Engineer: The target is a surface antigen from Intrasporangiaceae.

Target sequence: MCRGLGLGSSASAVCSAVRSLFGPLSIGGYRAGDSGDHGAGKAADIMVDNFAEGDAIAAFVMAHAGELNVKYVIWKQRIWHPGGGWKAMADRGSPTQNHYDHVHVSVN

Starting minibinder: NIFFDSIKVLLSFWAKGLITADELDDPLEELGKFRRAVEKLQKKGGSKKEIMKEKRKFMKKTNKKLKKKGLSM

Predicted complex (target, then binder):
């Protein structure tokens, strides 16, 4: 499902589970210049075509955060940690930097 | 959602170390096939009985793969 993306075990499980349920989405894994999680294979960026798709994906990942070893989710300029609620993030200057076009998942 | 129960079980097997990440991929591919079949049925106004038939097909194929590890859904 997600072979060749440079992902560790938990991030690969996120990728495979999301593609199983939501179809052949474009998912970014390893990324040069990243803050560390993408560089360690511990992050997946799940590209979405609309807010409803991103909302559903984020909800799925949050609902299975224990099994998927989720550290946090970023979606629509908000960050979520297991055991907490959504918290607003600062404007980073673009829809992409503010996570309006993808759901970011970091795993432990 | 009829897919969430299945995916929860599969992810639980992997999270508990009962199957590897590679062994998780095949069941997840079968779940994706089941999901696509249900979407086609829903577009045609397919019945609950037809949807449950697709679920049984998915369960049979997935349990065949899990049987080698002494597991079933």
């Amino acid at each position: 499902m997600c072979r060749g993306l440079g992902l560790g075990s938990s991030a690969s499980a996120v990728c495979s589970a999301v593609r199983s349920l939501f179809g052949p989405l474009s998912i970014g894994g390893y990324r040069a210049g990243d803050s560390g999680d993408h560089g360690a294979g511990k992050a997946a960026d799940i590209m979405v075509d609309n807010f409803a798709e991103g909302d559903a994906i984020a909800a799925f990942v949050m609902a299975h955060a224990g099994e998927l070893n989720v550290k946090y989710v970023i979606w629509k300029q908000r960050i979520w940690h297991p055991g907490g609620g959504w918290k607003a993030m600062a404007d980073r200057g673009s829809p992409t930097q503010n996570h309006y076009d993808h759901v970011h998942v970091s795993v432990n | 959602n009829i897919f969430f129960d299945s995916i929860k079980v599969l992810l639980s097997f992997w999270a508990k170390g009962l199957i590897t990440a590679d062994e998780l991929d095949d069941p997840l591919e079968e779940l994706g096939k089941f999901r696509r079949a249900v979407e086609k049925l829903q577009k045609k106004g397919g019945s609950k009985k037809e949807i449950m038939k697709e679920k049984r097909k998915f369960m049979k194929k997935t349990n065949k793969k899990l049987k080698k590890k002494g597991l079933s859904m």

Analyst: Every binding outcome here is computed from predicted structures, and nothing is measured.

Engineer: The binder's D25, in helix 2, rests against target M1 and hydrogen-bonds to S16. What does D25S do?

Analyst: It is strongly disfavored by the calculation, so the starting design remains the running best. The variant cannot be placed reliably on the target. Serine may lack the reach and charge that let aspartate anchor this helix.

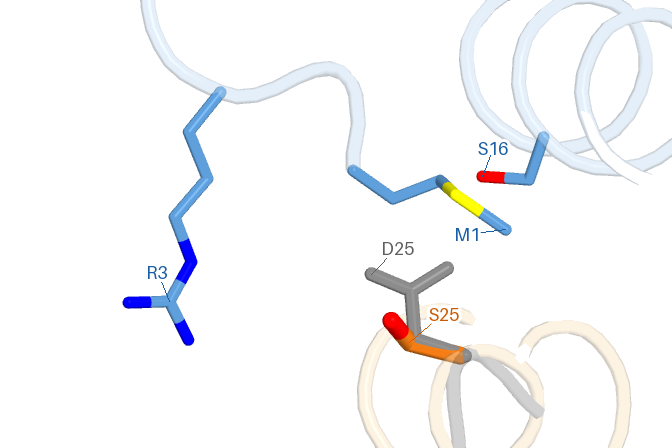
D25S near target M1, R3 and S16, with the old side chain gray, the new one orange and target residues blue. Here and below, any dashes link polar atoms that lie close in one sampled model; some don't hold up in repeat predictions, and the text doesn't count them.

Engineer: In binder helix 1, F13 has no consistent target contact, while W14 touches target S9, S10 and A13 and hydrogen-bonds to S9. How does F13K/W14F fare?

Analyst: The predicted effect is large and positive, and both edits enter the running best. K13 stays off the interface, and F14 touches only A13. Binder A21 and L24 now meet target S9 and A13 respectively, though binder F4 leaves target F60. The smaller ring may let helix 2 settle closer, and lysine may suit an exposed site, but their contributions cannot be separated.

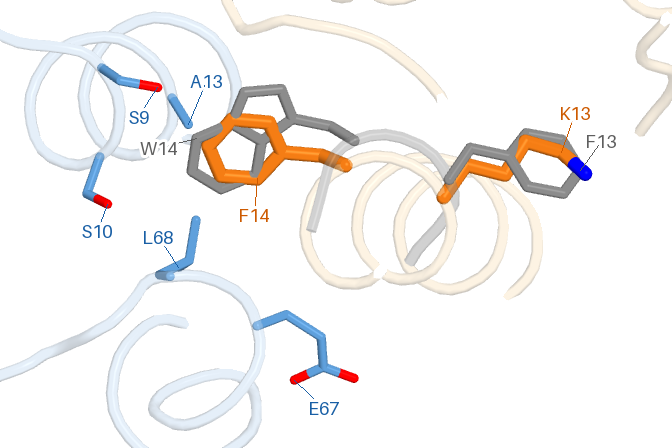
F13K/W14F with target S9, S10, A13, E67 and L68.

Engineer: With binder F14 lying against target A13, what about F14L?

Analyst: That variant is expected to be a weaker binder, so F14 stays. Leucine only grazes target A13 and E67. Binder L11 gains target F60, but L24 loses A13, and binder L28 and G32 lose their backbone hydrogen bonds to target S20. A flat phenyl ring probably fills this space better than a branched side chain.

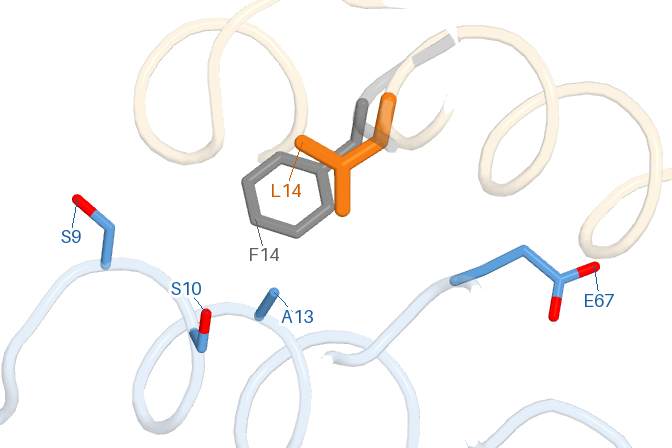
F14L beside target S9, S10, A13 and E67.

Engineer: R35, in binder helix 2, hydrogen-bonds to the backbone of target S20 and leans on L21. What happens with R35P?

Analyst: The predicted effect is strongly negative, and R35 is kept. Proline makes no lasting target contact, and binder F4 and I7 lose target L21 and A17 respectively. Proline cannot donate a hydrogen bond and tends to distort helices, either of which could explain this.

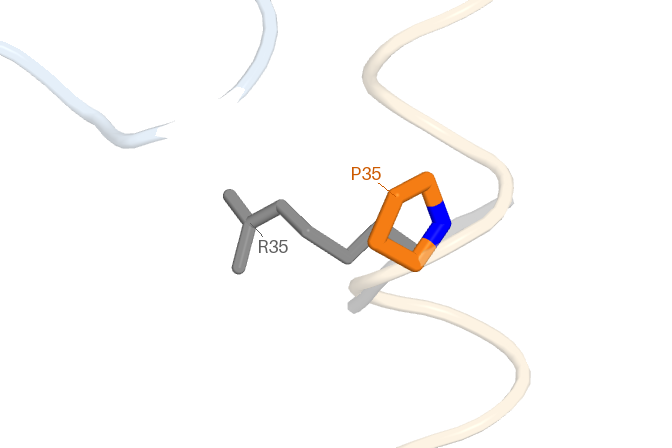
R35P, with the old binder laid onto the new pose and no target residue close enough to draw.

Engineer: Binder L28, in the same helix, touches target S16, A17 and S20, with a backbone hydrogen bond to S20. And L28A?

Analyst: It is favored by the calculation and joins the running best. Alanine touches only S16, and binder G32 also loses its bond to S20. However, binder F4, L11 and D22 pick up target F60, A17 and R3 respectively. Less bulk here seems to let both helices seat better.

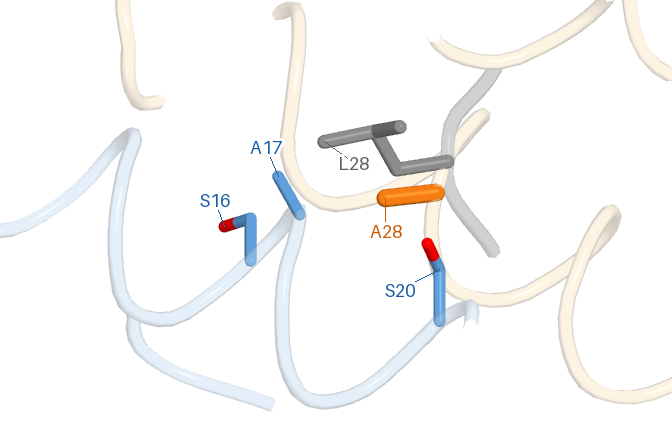
L28A against target S16, A17 and S20.

Engineer: Binder R35 now hydrogen-bonds to the backbones of target S20 and L21 and rests on L21. How does R35H compare?

Analyst: Predicted binding is essentially unchanged, and the running best keeps arginine. Histidine retains the packing and the hydrogen bond with L21. A polar donor that fits against this backbone may be enough.

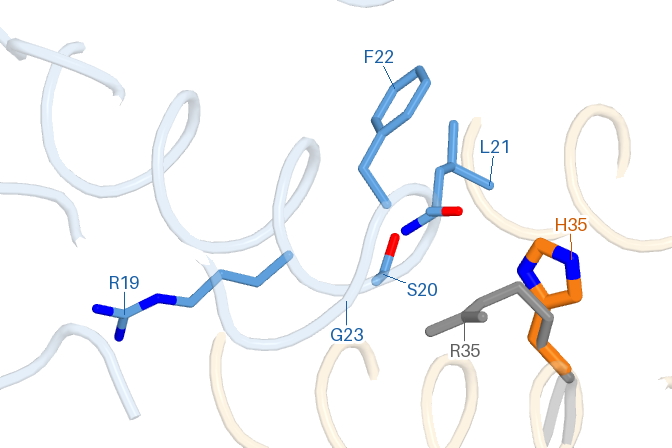
R35H alongside target R19 through G23.

Engineer: In helix 1, binder L11 contacts target A17, H64, E67 and L68, and binder F14 contacts A13. What comes of L11H/F14I?

Analyst: It is expected to be a much weaker binder, and neither edit is kept. No dependable bound arrangement emerges. Polar histidine may suit leucine's partly hydrophobic site poorly, and isoleucine removes the ring at 14, but the blame cannot be assigned to either alone.

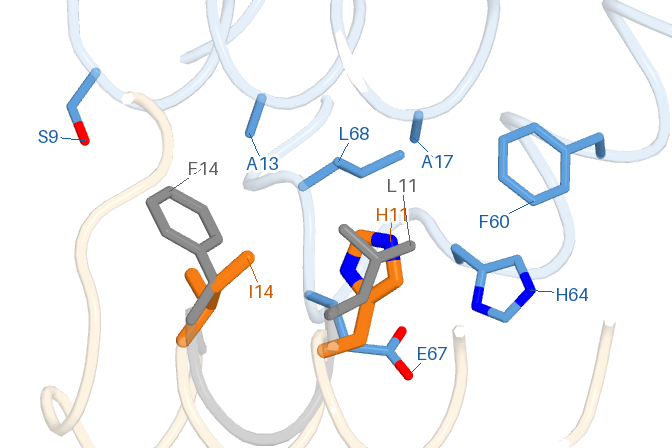
L11H/F14I laid onto the earlier design's pose, with target S9, A13, A17, F60, H64, E67 and L68.

Engineer: Binder F3, early in helix 1, only brushes target L21. What does F3L do?

Analyst: The predicted effect is negative, so F3 remains. Leucine brushes L21 too, while binder D25 loses its packing against target C2. The local contacts don't explain the result.

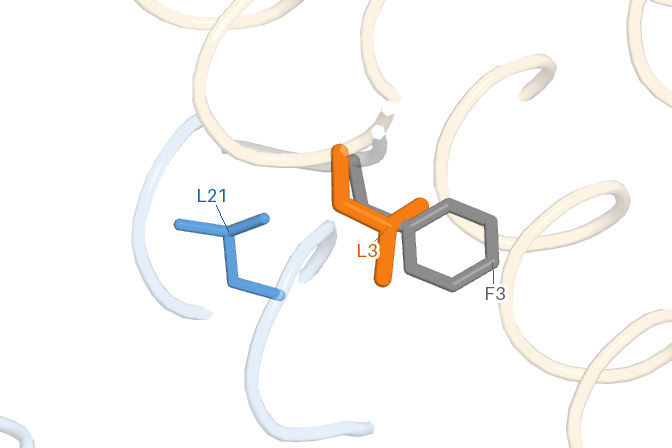
F3L near target L21.

Engineer: Binder D25 now touches target M1 and C2 and hydrogen-bonds to S16 and the backbones of C2 and R3. Farther along helix 2, G32 skims target S20. What about D25I/G32S?

Analyst: The pair is disfavored by the calculation and is dropped. I25 rests on target R3 without those hydrogen bonds, S32 lightly touches target R19 and S20, and binder D22 loses R3. Removing aspartate's polar network is a plausible cause, although G32S may contribute.

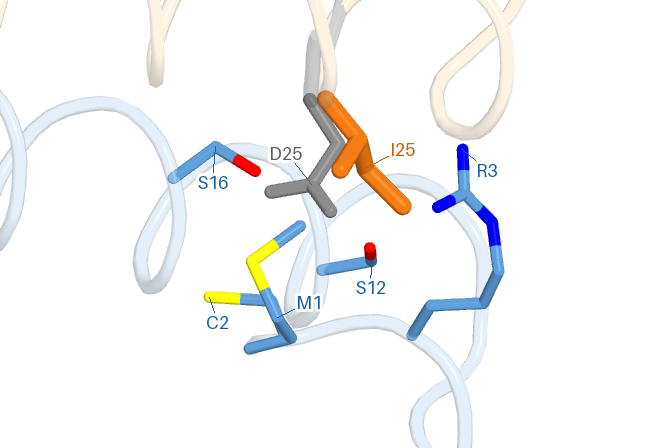
D25I among target M1, C2, R3, S12 and S16.

Engineer: Binder R35 still holds the backbone of target S20 and L21. How does R35W fare?

Analyst: The calculation strongly disfavors it, so arginine stays. Tryptophan lies against target F22 and makes neither hydrogen bond, and binder L31 loses target S20. Its bulky ring probably cannot position a donor where arginine or histidine can.

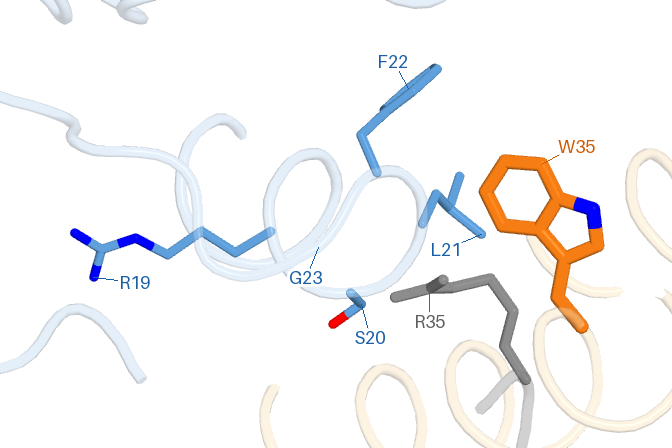
R35W alongside target R19 through G23.

Engineer: S6, in binder helix 1, has no regular contact with the target. What is the effect of S6L?

Analyst: The variant is expected to be a stronger binder and becomes the running best. L6 also stays off the target, so contacts offer no explanation. Leucine is a better helix former than serine and might stabilize the binder's own fold.

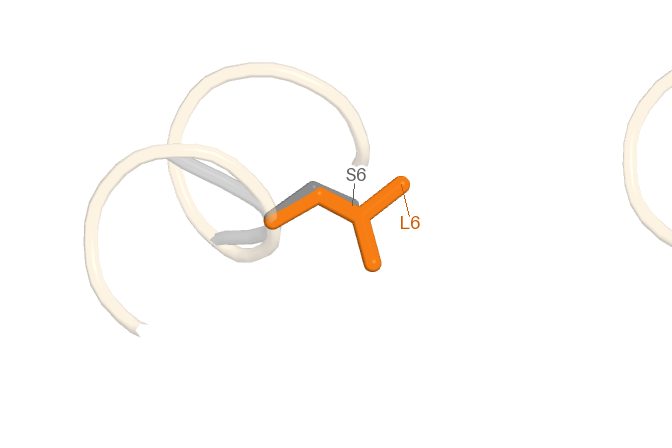
S6L, with no target residue close enough to draw.

Engineer: Binder F3 grazes target L21, and binder A28 sits against target S16. What happens with F3L/A28Q?

Analyst: The predicted effect is large and negative, and both edits are discarded. L3 still grazes L21, while Q28 moves onto target S20 and forms a backbone hydrogen bond. Binder L11 loses target A17, L24 loses S16, and D25 loses its bond to R3. A longer residue at 28 may undo the seating that alanine allows, but F3L is disfavored alone in the earlier variant and may share the blame.

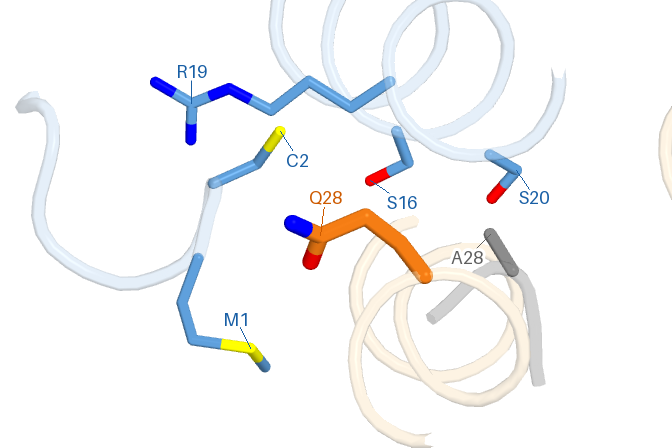
A28Q with target M1, C2, S16, R19 and S20.

Engineer: Binder L24, in helix 2, lies against target A13 and S16. How about L24D?

Analyst: A much weaker binder is expected, so L24 stays. D24 forms a salt bridge with target R3, and binder D26 hydrogen-bonds to S16. Meanwhile binder A21 shifts from target S9 to S12, L11 loses A17, and D22 loses R3. Charge at this packing position appears to pull the interface out of register, at a cost the salt bridge doesn't repay.

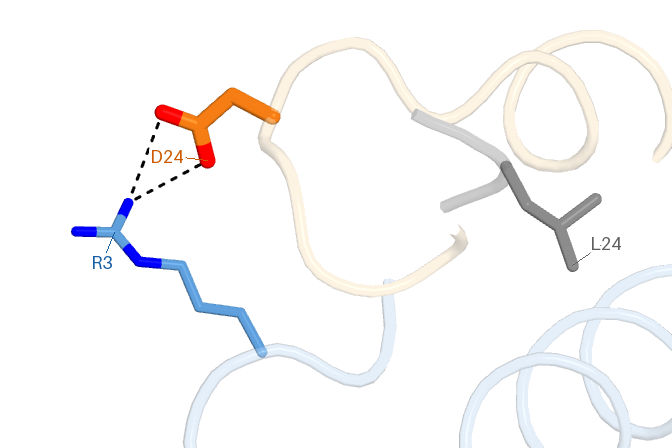
L24D and target R3, with the old binder laid onto the new pose.

Engineer: Binder A15, in helix 1, touches target E67. What does A15K give?

Analyst: The predicted effect is neutral, and alanine is retained. Lysine touches target G66 and E67 and hydrogen-bonds to the G66 backbone, while binder R35 gains target F22. No salt bridge to E67 appears. The added contacts may merely offset the cost of restraining a flexible, well-hydrated side chain.

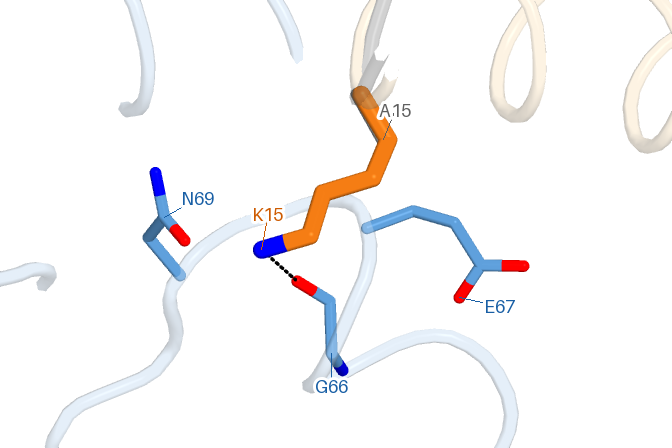
A15K near target G66, E67 and N69.

Engineer: Binder L31, in helix 2, rests on target S20. And L31S?

Analyst: It is disfavored by the calculation, leaving the running best as it is. Serine hardly reaches S20. Binder F4, I7 and D25 gain contacts, but L24 loses target S16 and D25 loses target M1. Leucine's bulk probably helps support helix 2 against the target.

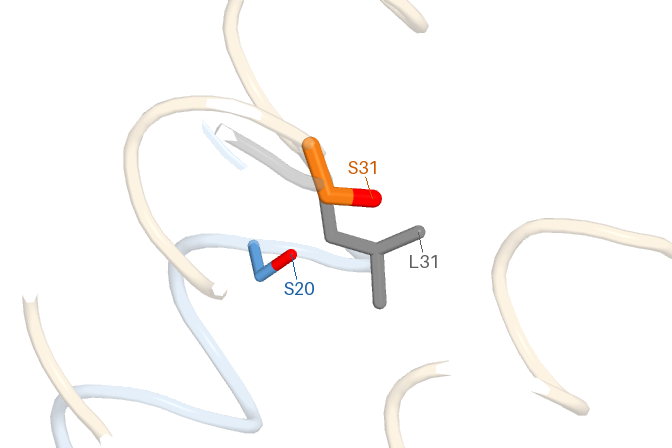
L31S beside target S20.

Engineer: Binder I7, in helix 1, contacts target A17, L21 and F60, and A21, in helix 2, contacts target S9. How does I7F/A21T fare?

Analyst: The predicted effect is strongly negative, and neither edit is carried forward. F7 touches target S16 and A17, leaving L21 and F60, while T21 touches S9 and S12. Binder L11 loses A17, and D25 loses its bond to R3. The ring may not fit isoleucine's hydrophobic site, though the threonine's role is not isolated.

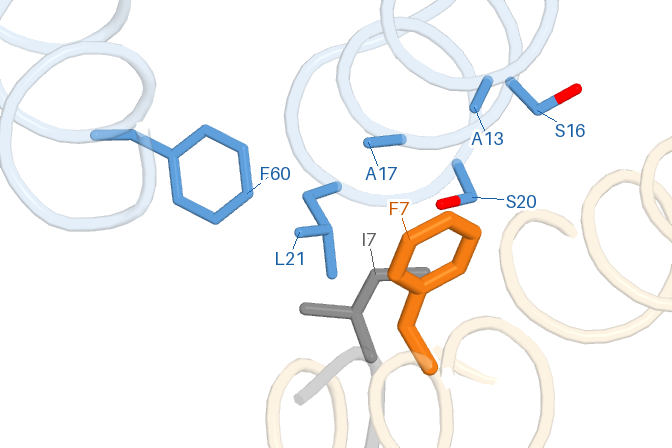
I7F among target A13, S16, A17, S20, L21 and F60.

Engineer: Which design is best overall?

Analyst: The one carrying S6L/F13K/W14F/L28A. Its interface is confidently modelled, and it is expected to be a much stronger binder than the starting design.

Final sequence: NIFFDLIKVLLSKFAKGLITADELDDPAEELGKFRRAVEKLQKKGGSKKEIMKEKRKFMKKTNKKLKKKGLSM

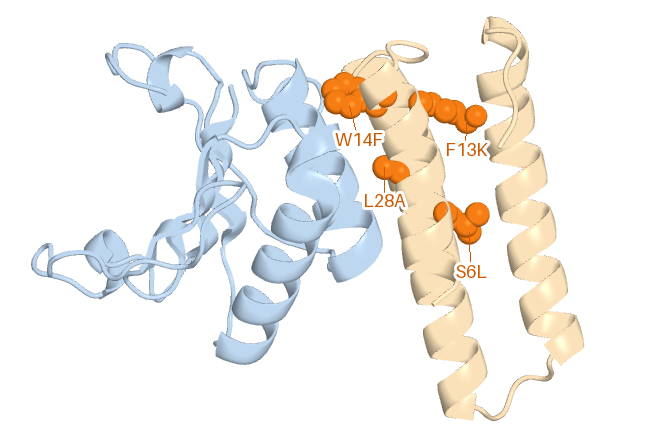
The final complex, with the target pale blue, the binder pale orange and side chains that differ from the start as orange spheres.

Engineer: What does this target want from a binder?

Analyst: The predictions favor closely fitted hydrophobic side chains flanked by polar anchors. On binder helix 1, F4 and I7 cover target L21 and F60, L11 sits among target A17, H64, E67 and L68, and a phenyl ring at 14 meets target A13. On helix 2, they favor leucines at 24 and 31 with a small residue at 28, along target A13, S16 and S20.

The favored anchors are aspartate at 25, bonding to target S16 and the backbone of C2 and R3, and arginine or histidine at 35, bonding to the target backbone around L21. Outside the main contacts, the predictions prefer leucine at 6 and phenylalanine at 3, while lysine at 15 brings no clear gain.

They disfavor serine at 25 or 31, aspartate at 24, leucine at 14, and proline or tryptophan at 35. Extra bulk at 7, histidine at 11 and glutamine at 28 also look unfavorable, though that evidence comes only from paired edits.